Mutating a nanobody against UPF0235 protein F2940_03195

The target is UPF0235 protein F2940_03195 from Actinomycetota bacterium: MNDPHLWWEGTATGMNLFVRVVPGAKKSEIAAITAEYVRIRLHAQAVEGQANAELLRFIAQWCNVRKSAVSLVNGEHARLKKVAIDGLYCPPDTTMF

The starting nanobody, numbered sequentially along its chain, is: QVQLVESGGGLVQPGGSLRLSCVASGFTISKDFINWFRQAPGKEREFVAGVWGRRGYTYYADSVKGRFTVSRDDAKNTVYLQMNSLKPEDTGVYYCKRYGKRSPEPLWGQGTQVTVSS

A model of the two together, with the target as the first chain:
Amino acid sequence: MNDPHLWWEGTATGMNLFVRVVPGAKKSEIAAITAEYVRIRLHAQAVEGQANAELLRFIAQWCNVRKSAVSLVNGEHARLKKVAIDGLYCPPDTTMF
Amino acid sequence: QVQLVESGGGLVQPGGSLRLSCVASGFTISKDFINWFRQAPGKEREFVAGVWGRRGYTYYADSVKGRFTVSRDDAKNTVYLQMNSLKPEDTGVYYCKRYGKRSPEPLWGQGTQVTVSS
């Protein structure tokens, strides 16, 4: 099946989200959605542990899932990250941006 | 009971136009991904165009970009596909799809036939 969305994909237990992060923002928000990734501004310092923690918190809030359902699959040390969300099979509405 | 129902297909000459409708019942489409797919005989379904979310973000397969336009009427709970400059390669059954959210299973319509032929 030729789904058009490279910024997310379905999995057996949920979905993966492909994210570029921009730390140091006044609030965490979705800034843009491209064919290949979602850009998220984070209310966190440009320190990877802080940025990663805030990313997962924001995604859990946006997707209305428990924090434990959201995990970083790869890209821990990179601005382009792959995030898994369990129990949700497509992205929710993005009214927050 | 939830469903998607496509309509508006038909026979048209190359260069012609058609407008397809996808009517949803049992749920509200304004926040969802609603995608158009098509399937030619002997081929797999392929993505054509779609709309997502409250702001109505639209996206297209390269093969239809500039010729097809997707739109949504939230009051009528309907997604439209305006198809212009039709080519024989656009022939197929056109389906609309809603993705699963808390379960993996998507919802598909029954499809509407589009035939582009001299």
């Amino acid at each position: 099946m030729n789904d058009p969305h490279l910024w997310w994909e379905g999995t057996a237990t949920g979905m993966n989200l492909f994210v570029r992060v921009v730390p140091g923002a006044k609030k965490s928000e979705i800034a843009a959605i491209t064919a290949e990734y979602v850009r998220i501004r984070l209310h966190a310092q440009a320190v990877e542990g802080q940025a990663n923690a805030e990313l997962l918190r924001f995604i859990a809030q946006w997707c209305n899932v428990r924090k434990s359902a959201v995990s970083l699959v790869n890209g821990e040390h990179a601005r382009l990250k792959k995030v898994a969300i369990d129990g949700l099979y497509c992205p929710p509405d993005t009214t927050m941006f | 009971q939830v469903q998607l129902v496509e309509s508006g297909g038909g026979l048209v000459q190359p260069g012609g136009s058609l407008r397809l409708s996808c009517v949803a019942s049992g749920f509200t489409i304004s926040k969802d991904f609603i995608n158009w797919f098509r399937q030619a005989p002997g081929k797999e379904r392929e993505f054509v165009a779609g709309v997502w979310g409250r702001r109505g973000y639209t996206y297209y397969a390269d093969s239809v970009k500039g010729r097809f336009t997707v739109s949504r009427d939230d009051a009528k709970n309907t997604v439209y596909l305006q198809m212009n400059s039709l080519k024989p390669e656009d022939t197929g059954v056109y389906y609309c799809k809603r993705y699963g959210k808390r379960s993996p299973e998507p919802l598909w319509g029954q499809g509407t036939q589009v035939t582009v032929s001299s």

Every structure and outcome here is a computer prediction of the interface, not a laboratory measurement.

The first mutant carries F33P in CDR1, R55L in CDR2 and Y99W in CDR3, and is predicted to bind more weakly than the starting design. Binder Tyr99 hydrogen-bonds to target Asp3, whereas tryptophan keeps contact with target Trp8 and Cys90 but loses that bond. Proline gives up target His5 and Trp7, leucine makes no lasting contact, and the pose shifts. The start remains the incumbent.

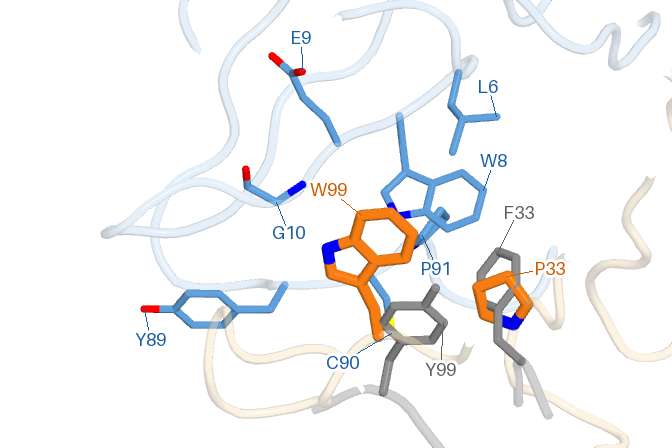
Y99W and F33P near target Trp8, Cys90 and Pro91, with old side chains gray, new ones orange and target residues blue. Here and below, any dashes link polar atoms that lie close in one sampled model; only those that persist from model to model count as bonds in the text.

With R54D in CDR2 and S103W and P104Y in CDR3, predicted affinity decreases sharply. No reliable binding arrangement emerges. Binder Arg54 forms a salt bridge with target Asp93, so aspartate would replace attraction with repulsion. The two new aromatic rings may also crowd target Tyr89, which the smaller serine and proline touch.

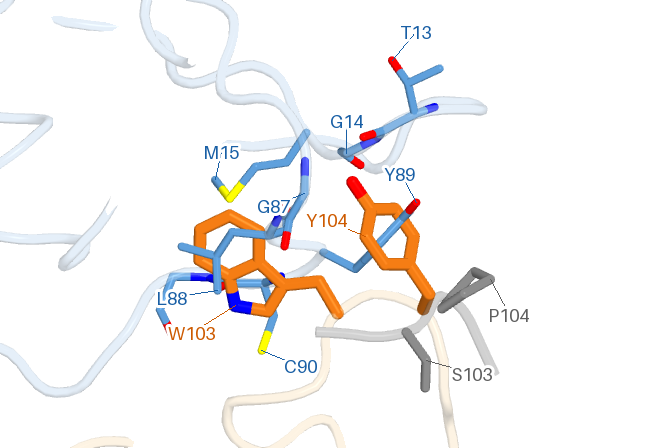
S103W and P104Y, superimposed on the earlier pose, near target Leu88, Tyr89 and Cys90.

The next mutant combines W52Y in CDR2 with G100R and K101R in CDR3, and the modelled interaction gets stronger. Binder Tyr52 retains the tryptophan's contacts with target Trp7 and Ile33, reaches Pro91 and Pro92, and hydrogen-bonds to Trp62 and the Pro92 backbone. A ring tipped with a hydroxyl seems to suit this mostly nonpolar site. Binder Arg101 keeps the backbone bond to target Tyr89 and adds contacts with Leu88, Cys90 and Pro92, while position 100 stays peripheral. The pose shifts, and this mutant becomes the incumbent.

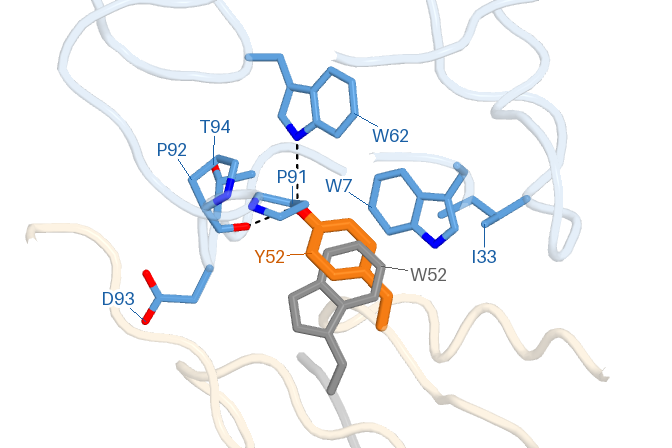
W52Y among target Trp7, Ile33, Trp62, Pro91 and Pro92.

Adding F33L in CDR1 and Y57F in CDR2 is predicted to be beneficial. Leucine meets the same target residues as phenylalanine did: Trp7, Trp8 and Pro91. Binder Phe57 still lies against target Ile30, Ala32 and Ile33, but loses the tyrosine's hydrogen bond to the Ile30 backbone. Nonpolar side chains suit both patches, though the contacts do not explain the gain. Both mutations are carried forward.

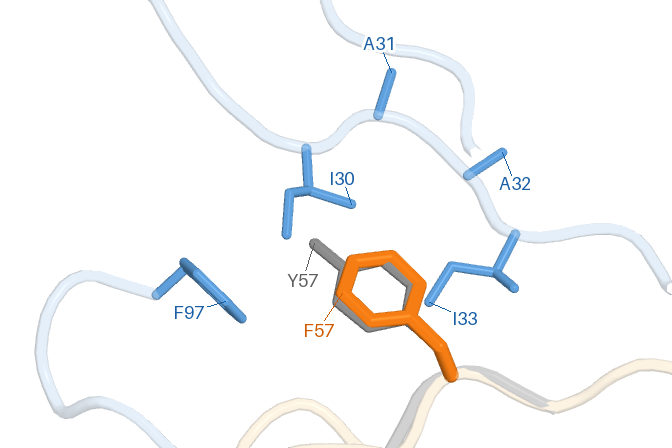
Y57F beside target Ile30, Ala32 and Ile33.

For K31T and D32A in CDR1, together with R100F in CDR3, predicted affinity increases. Where lysine touched only target Asp93, threonine also reaches Thr94 and Thr95 and makes a backbone hydrogen bond with Thr94. Binder Arg54 now bonds to that backbone too, and binder Arg98 gains a salt bridge with target Asp93. Alanine removes a negative charge near this aspartate, which may help, while Phe100 only grazes the target. The mutant becomes the incumbent, with credit belonging to the set.

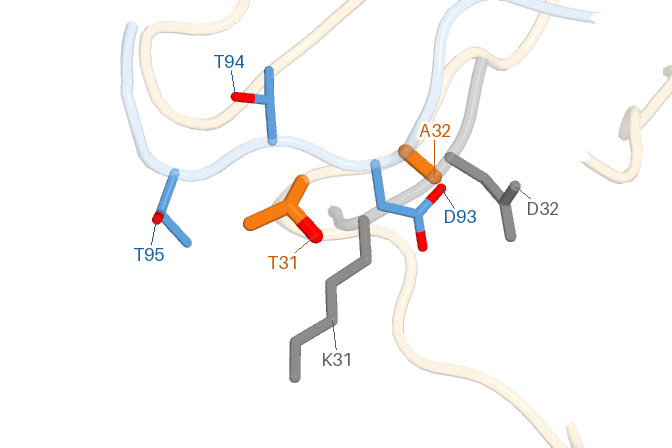
K31T and D32A beside target Asp93, Thr94 and Thr95.

The pair T31R in CDR1 and Y99D in CDR3 is predicted to be deleterious. Arginine preserves the threonine's contacts, including the backbone bond. Aspartate still touches target Trp8 and Cys90, but loses the hydrogen bond to Asp3 and brings a like charge toward it. Position 99 is therefore the likelier cause, and the incumbent stays.

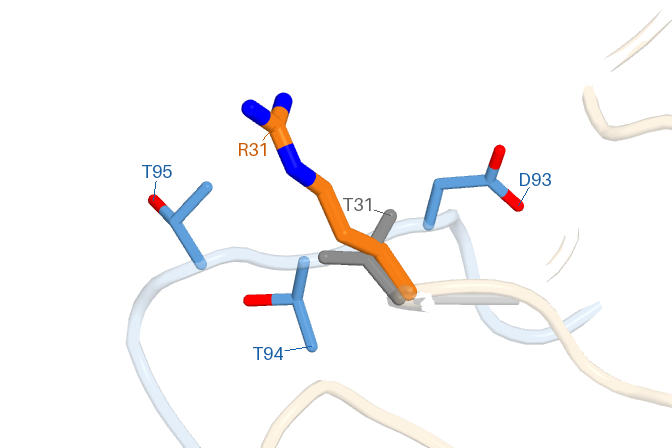
T31R next to target Asp93, Thr94 and Thr95.

A mutant with G53Q in CDR2 and F100W and R101N in CDR3 is predicted to bind more weakly. In the incumbent, binder Arg101 hydrogen-bonds to the backbone of target Cys63. The shorter asparagine loses this bond, while keeping its contact with target Leu88 and backbone bond to Tyr89. Glutamine and tryptophan make only glancing contacts, and binder Thr31 loses its bond to target Thr94.

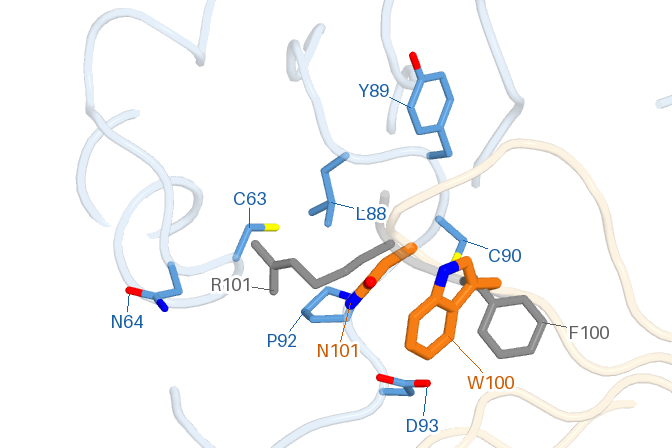
R101N and F100W near target Cys63, Leu88, Tyr89 and Cys90.

When CDR3 receives K97L, Y99T and R101I, the modelled interaction gets much weaker. The complex cannot be placed with confidence, so any explanation rests on the incumbent. There, binder Lys97 and Tyr99 hold target Asp3 through a salt bridge and a hydrogen bond. Leucine has no charge, threonine is probably too short, and the isoleucine side chain cannot replace arginine's bond to target Cys63.

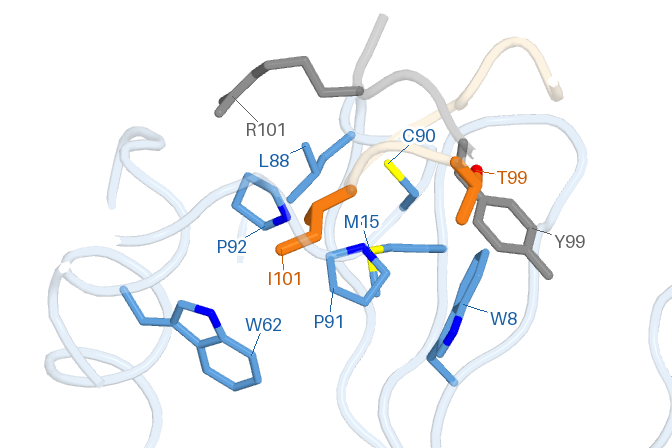
R101I and Y99T, superimposed on the earlier pose, near target Trp8, Leu88 and Cys90.

Combining F57L in CDR2 with Y99W and P104V in CDR3 is predicted to be strongly deleterious. The binding arrangement is again uncertain. Leucine may cover less of target Ile30, Ala32, Ile33 and Phe97 than the phenylalanine ring does. Tryptophan removes the hydroxyl that serves target Asp3, and valine could loosen the loop where binder Pro104 rests on target Tyr89.

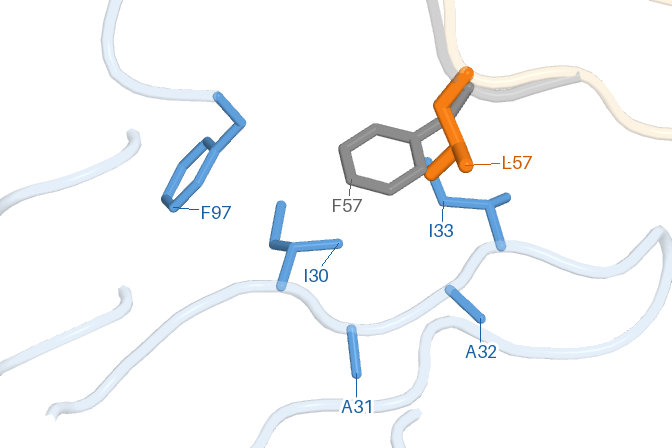
F57L, superimposed on the earlier pose, near target Ile30, Ala32, Ile33 and Phe97.

With T31S and A32Y in CDR1 and R101F in CDR3, predicted affinity decreases. Serine only brushes target Asp93 and loses Thr94 and Thr95, while tyrosine finds no steady partner. The bond from binder Arg54 to target Thr94 disappears, as does the salt bridge from binder Arg98 to target Asp93. Phenylalanine gains contact with target Cys90 and Pro92 but drops the Cys63 bond. Its extra nonpolar contact apparently cannot offset these losses.

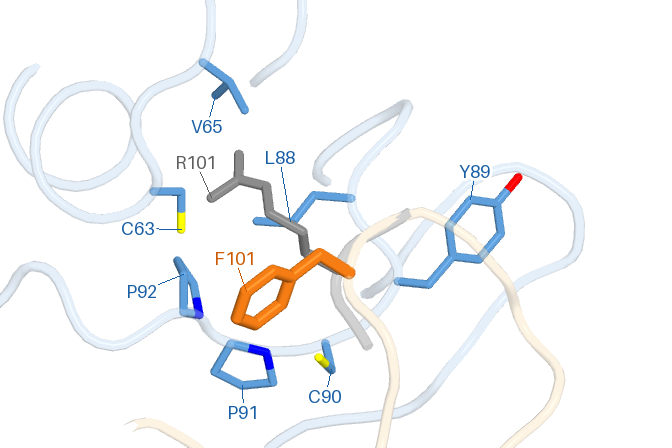
R101F near target Cys63, Leu88, Cys90 and Pro92.

The mutant bearing T31I in CDR1 and Y99K and R101G in CDR3 is predicted to bind far more weakly. It yields no dependable model of the complex. Lysine might attract target Asp3, but offers no ring to lay against Trp8. Glycine removes the side chain that reaches target Cys63 and Leu88 and may make CDR3 floppier. Any effect of isoleucine near target Thr94 is unresolved.

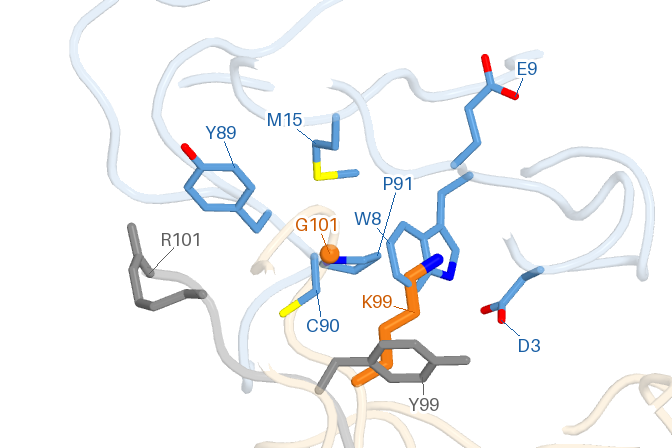
R101G and Y99K, superimposed on the earlier pose, near target Asp3, Trp8 and Tyr89.

For L33Y in CDR1, F57W in CDR2 and P104I in CDR3, the modelled interaction gets much weaker. Locally, little looks harmful: tyrosine adds a hydrogen bond to target Trp8, tryptophan trades target Phe97 for Ala31, and isoleucine keeps target Tyr89. However, binder Thr31 loses target Thr94 and Thr95. The larger side chains may disturb the fit at a distance, outweighing the new bond.

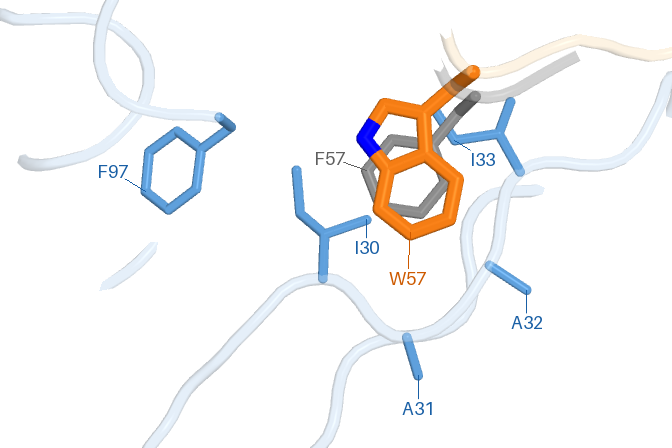
F57W beside target Ile30, Ala31, Ala32 and Ile33.

Predicted affinity decreases steeply with Y52S and G53L in CDR2 and R101K in CDR3. Serine loses the tyrosine's extensive packing and its hydrogen bonds to target Trp62 and Pro92, suggesting that a hydroxyl needs the ring to position it. Leucine reaches target Asp93, a poor partner for a nonpolar group. Lysine gains target Cys90 and Pro92 but lacks the Cys63 bond, and binder Thr31 again parts from target Thr94.

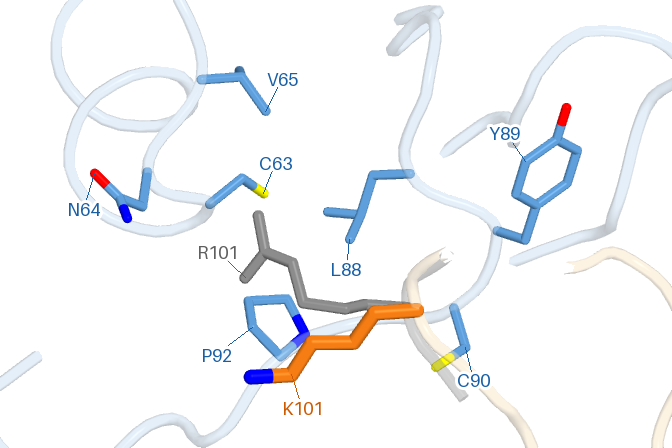
R101K near target Cys63, Leu88, Tyr89 and Pro92.

The CDR2 mutations R55S, F57W and Y59T are together predicted to be strongly deleterious. Serine touches target Thr95 but loses arginine's packing and backbone bond with Phe97. Tryptophan moves toward target Trp7, keeping Ile33 but leaving Ile30, Ala32 and Phe97. Binder Tyr59 covers target Trp7 and Ile33 through Ala35, a surface that threonine scarcely reaches. Much of this loop's grip seems lost, along with the bond from binder Thr31 to target Thr94.

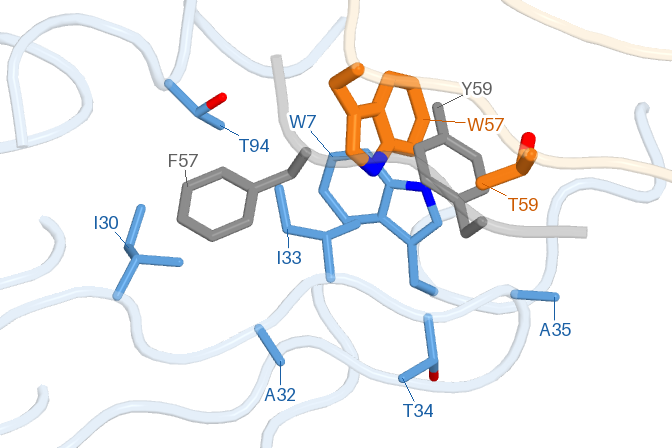
F57W and Y59T near target Trp7, Ile33, Thr34 and Ala35.

With R55K and F57Y in CDR2 and Y99E in CDR3, the nanobody is predicted to bind more weakly. Lysine preserves the interactions with target Phe97. Tyrosine restores the hydrogen bond to the target Ile30 backbone but loses Ala32. Glutamate, like aspartate earlier, gives up the bond to target Asp3 and may repel it, although the tyrosine could share the blame.

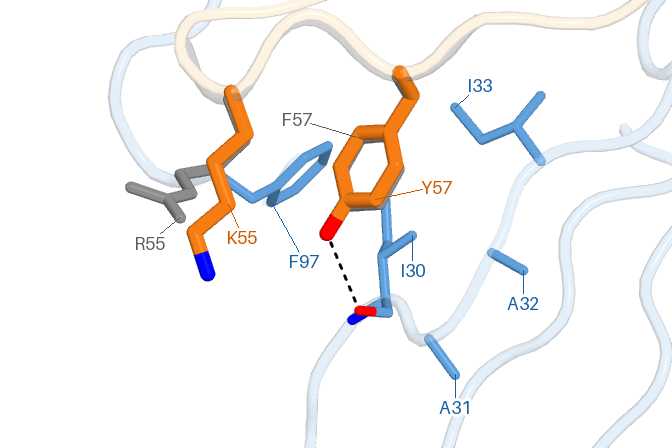
F57Y and R55K near target Ile30, Ile33 and Phe97.

Introducing N35F in CDR1, Y52W in CDR2 and S103R in CDR3 makes the modelled interaction much weaker. Tryptophan keeps most of the tyrosine's packing but loses the hydrogen bonds to target Trp62 and Pro92. Phenylalanine meets target Pro4, where asparagine only skimmed Leu6, and arginine remains marginal to target Tyr89. The pose shifts, possibly because of the added bulk, and binder Thr31 loses target Thr94 and Thr95.

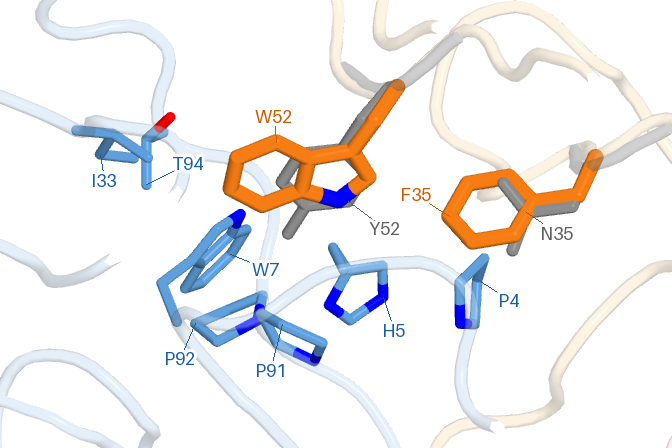
Y52W and N35F near target Pro4, Trp7 and Pro92, with the old binder superimposed on the new pose.

The best design overall is the incumbent, which differs from the start by K31T, D32A, F33L, W52Y, Y57F, G100F and K101R. It has a confidently modelled interface and is predicted to bind far more tightly than the start. Its sequence is: QVQLVESGGGLVQPGGSLRLSCVASGFTISTALINWFRQAPGKEREFVAGVYGRRGFTYYADSVKGRFTVSRDDAKNTVYLQMNSLKPEDTGVYYCKRYFRRSPEPLWGQGTQVTVSS

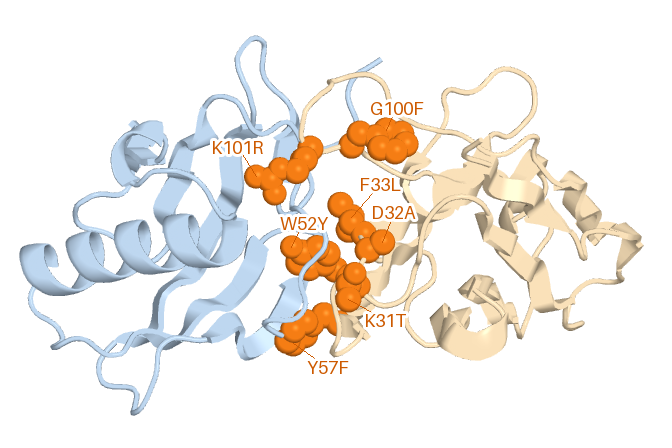
The final complex, with the target pale blue, the binder pale orange and side chains that differ from the start shown as orange spheres.

For this target, the predictions favor nonpolar packing secured by well-placed polar bonds, though no mutation is tested alone. Binder position 52 favors tyrosine, which lies against target Trp7, Ile33 and Pro91 while bonding to Trp62 and Pro92. Binder Leu33, Phe57 and Tyr59 cover neighboring nonpolar surface. In CDR3, Lys97 and Tyr99 serve target Asp3, Arg98 pairs with target Asp93, Arg101 reaches the target Cys63 backbone, and Pro104 rests on target Tyr89. Binder Thr31, Arg54 and Arg55 hold the target's tail through backbone bonds to Thr94 and Phe97.

The predictions discourage replacing Tyr52, Tyr99 or Arg101 in the best design, placing acidic side chains near target Asp3 or Asp93, and enlarging position 57 to tryptophan. They also favor checking the whole interface after each change, since the bond between binder Thr31 and target Thr94 repeatedly disappears when mutations are made elsewhere.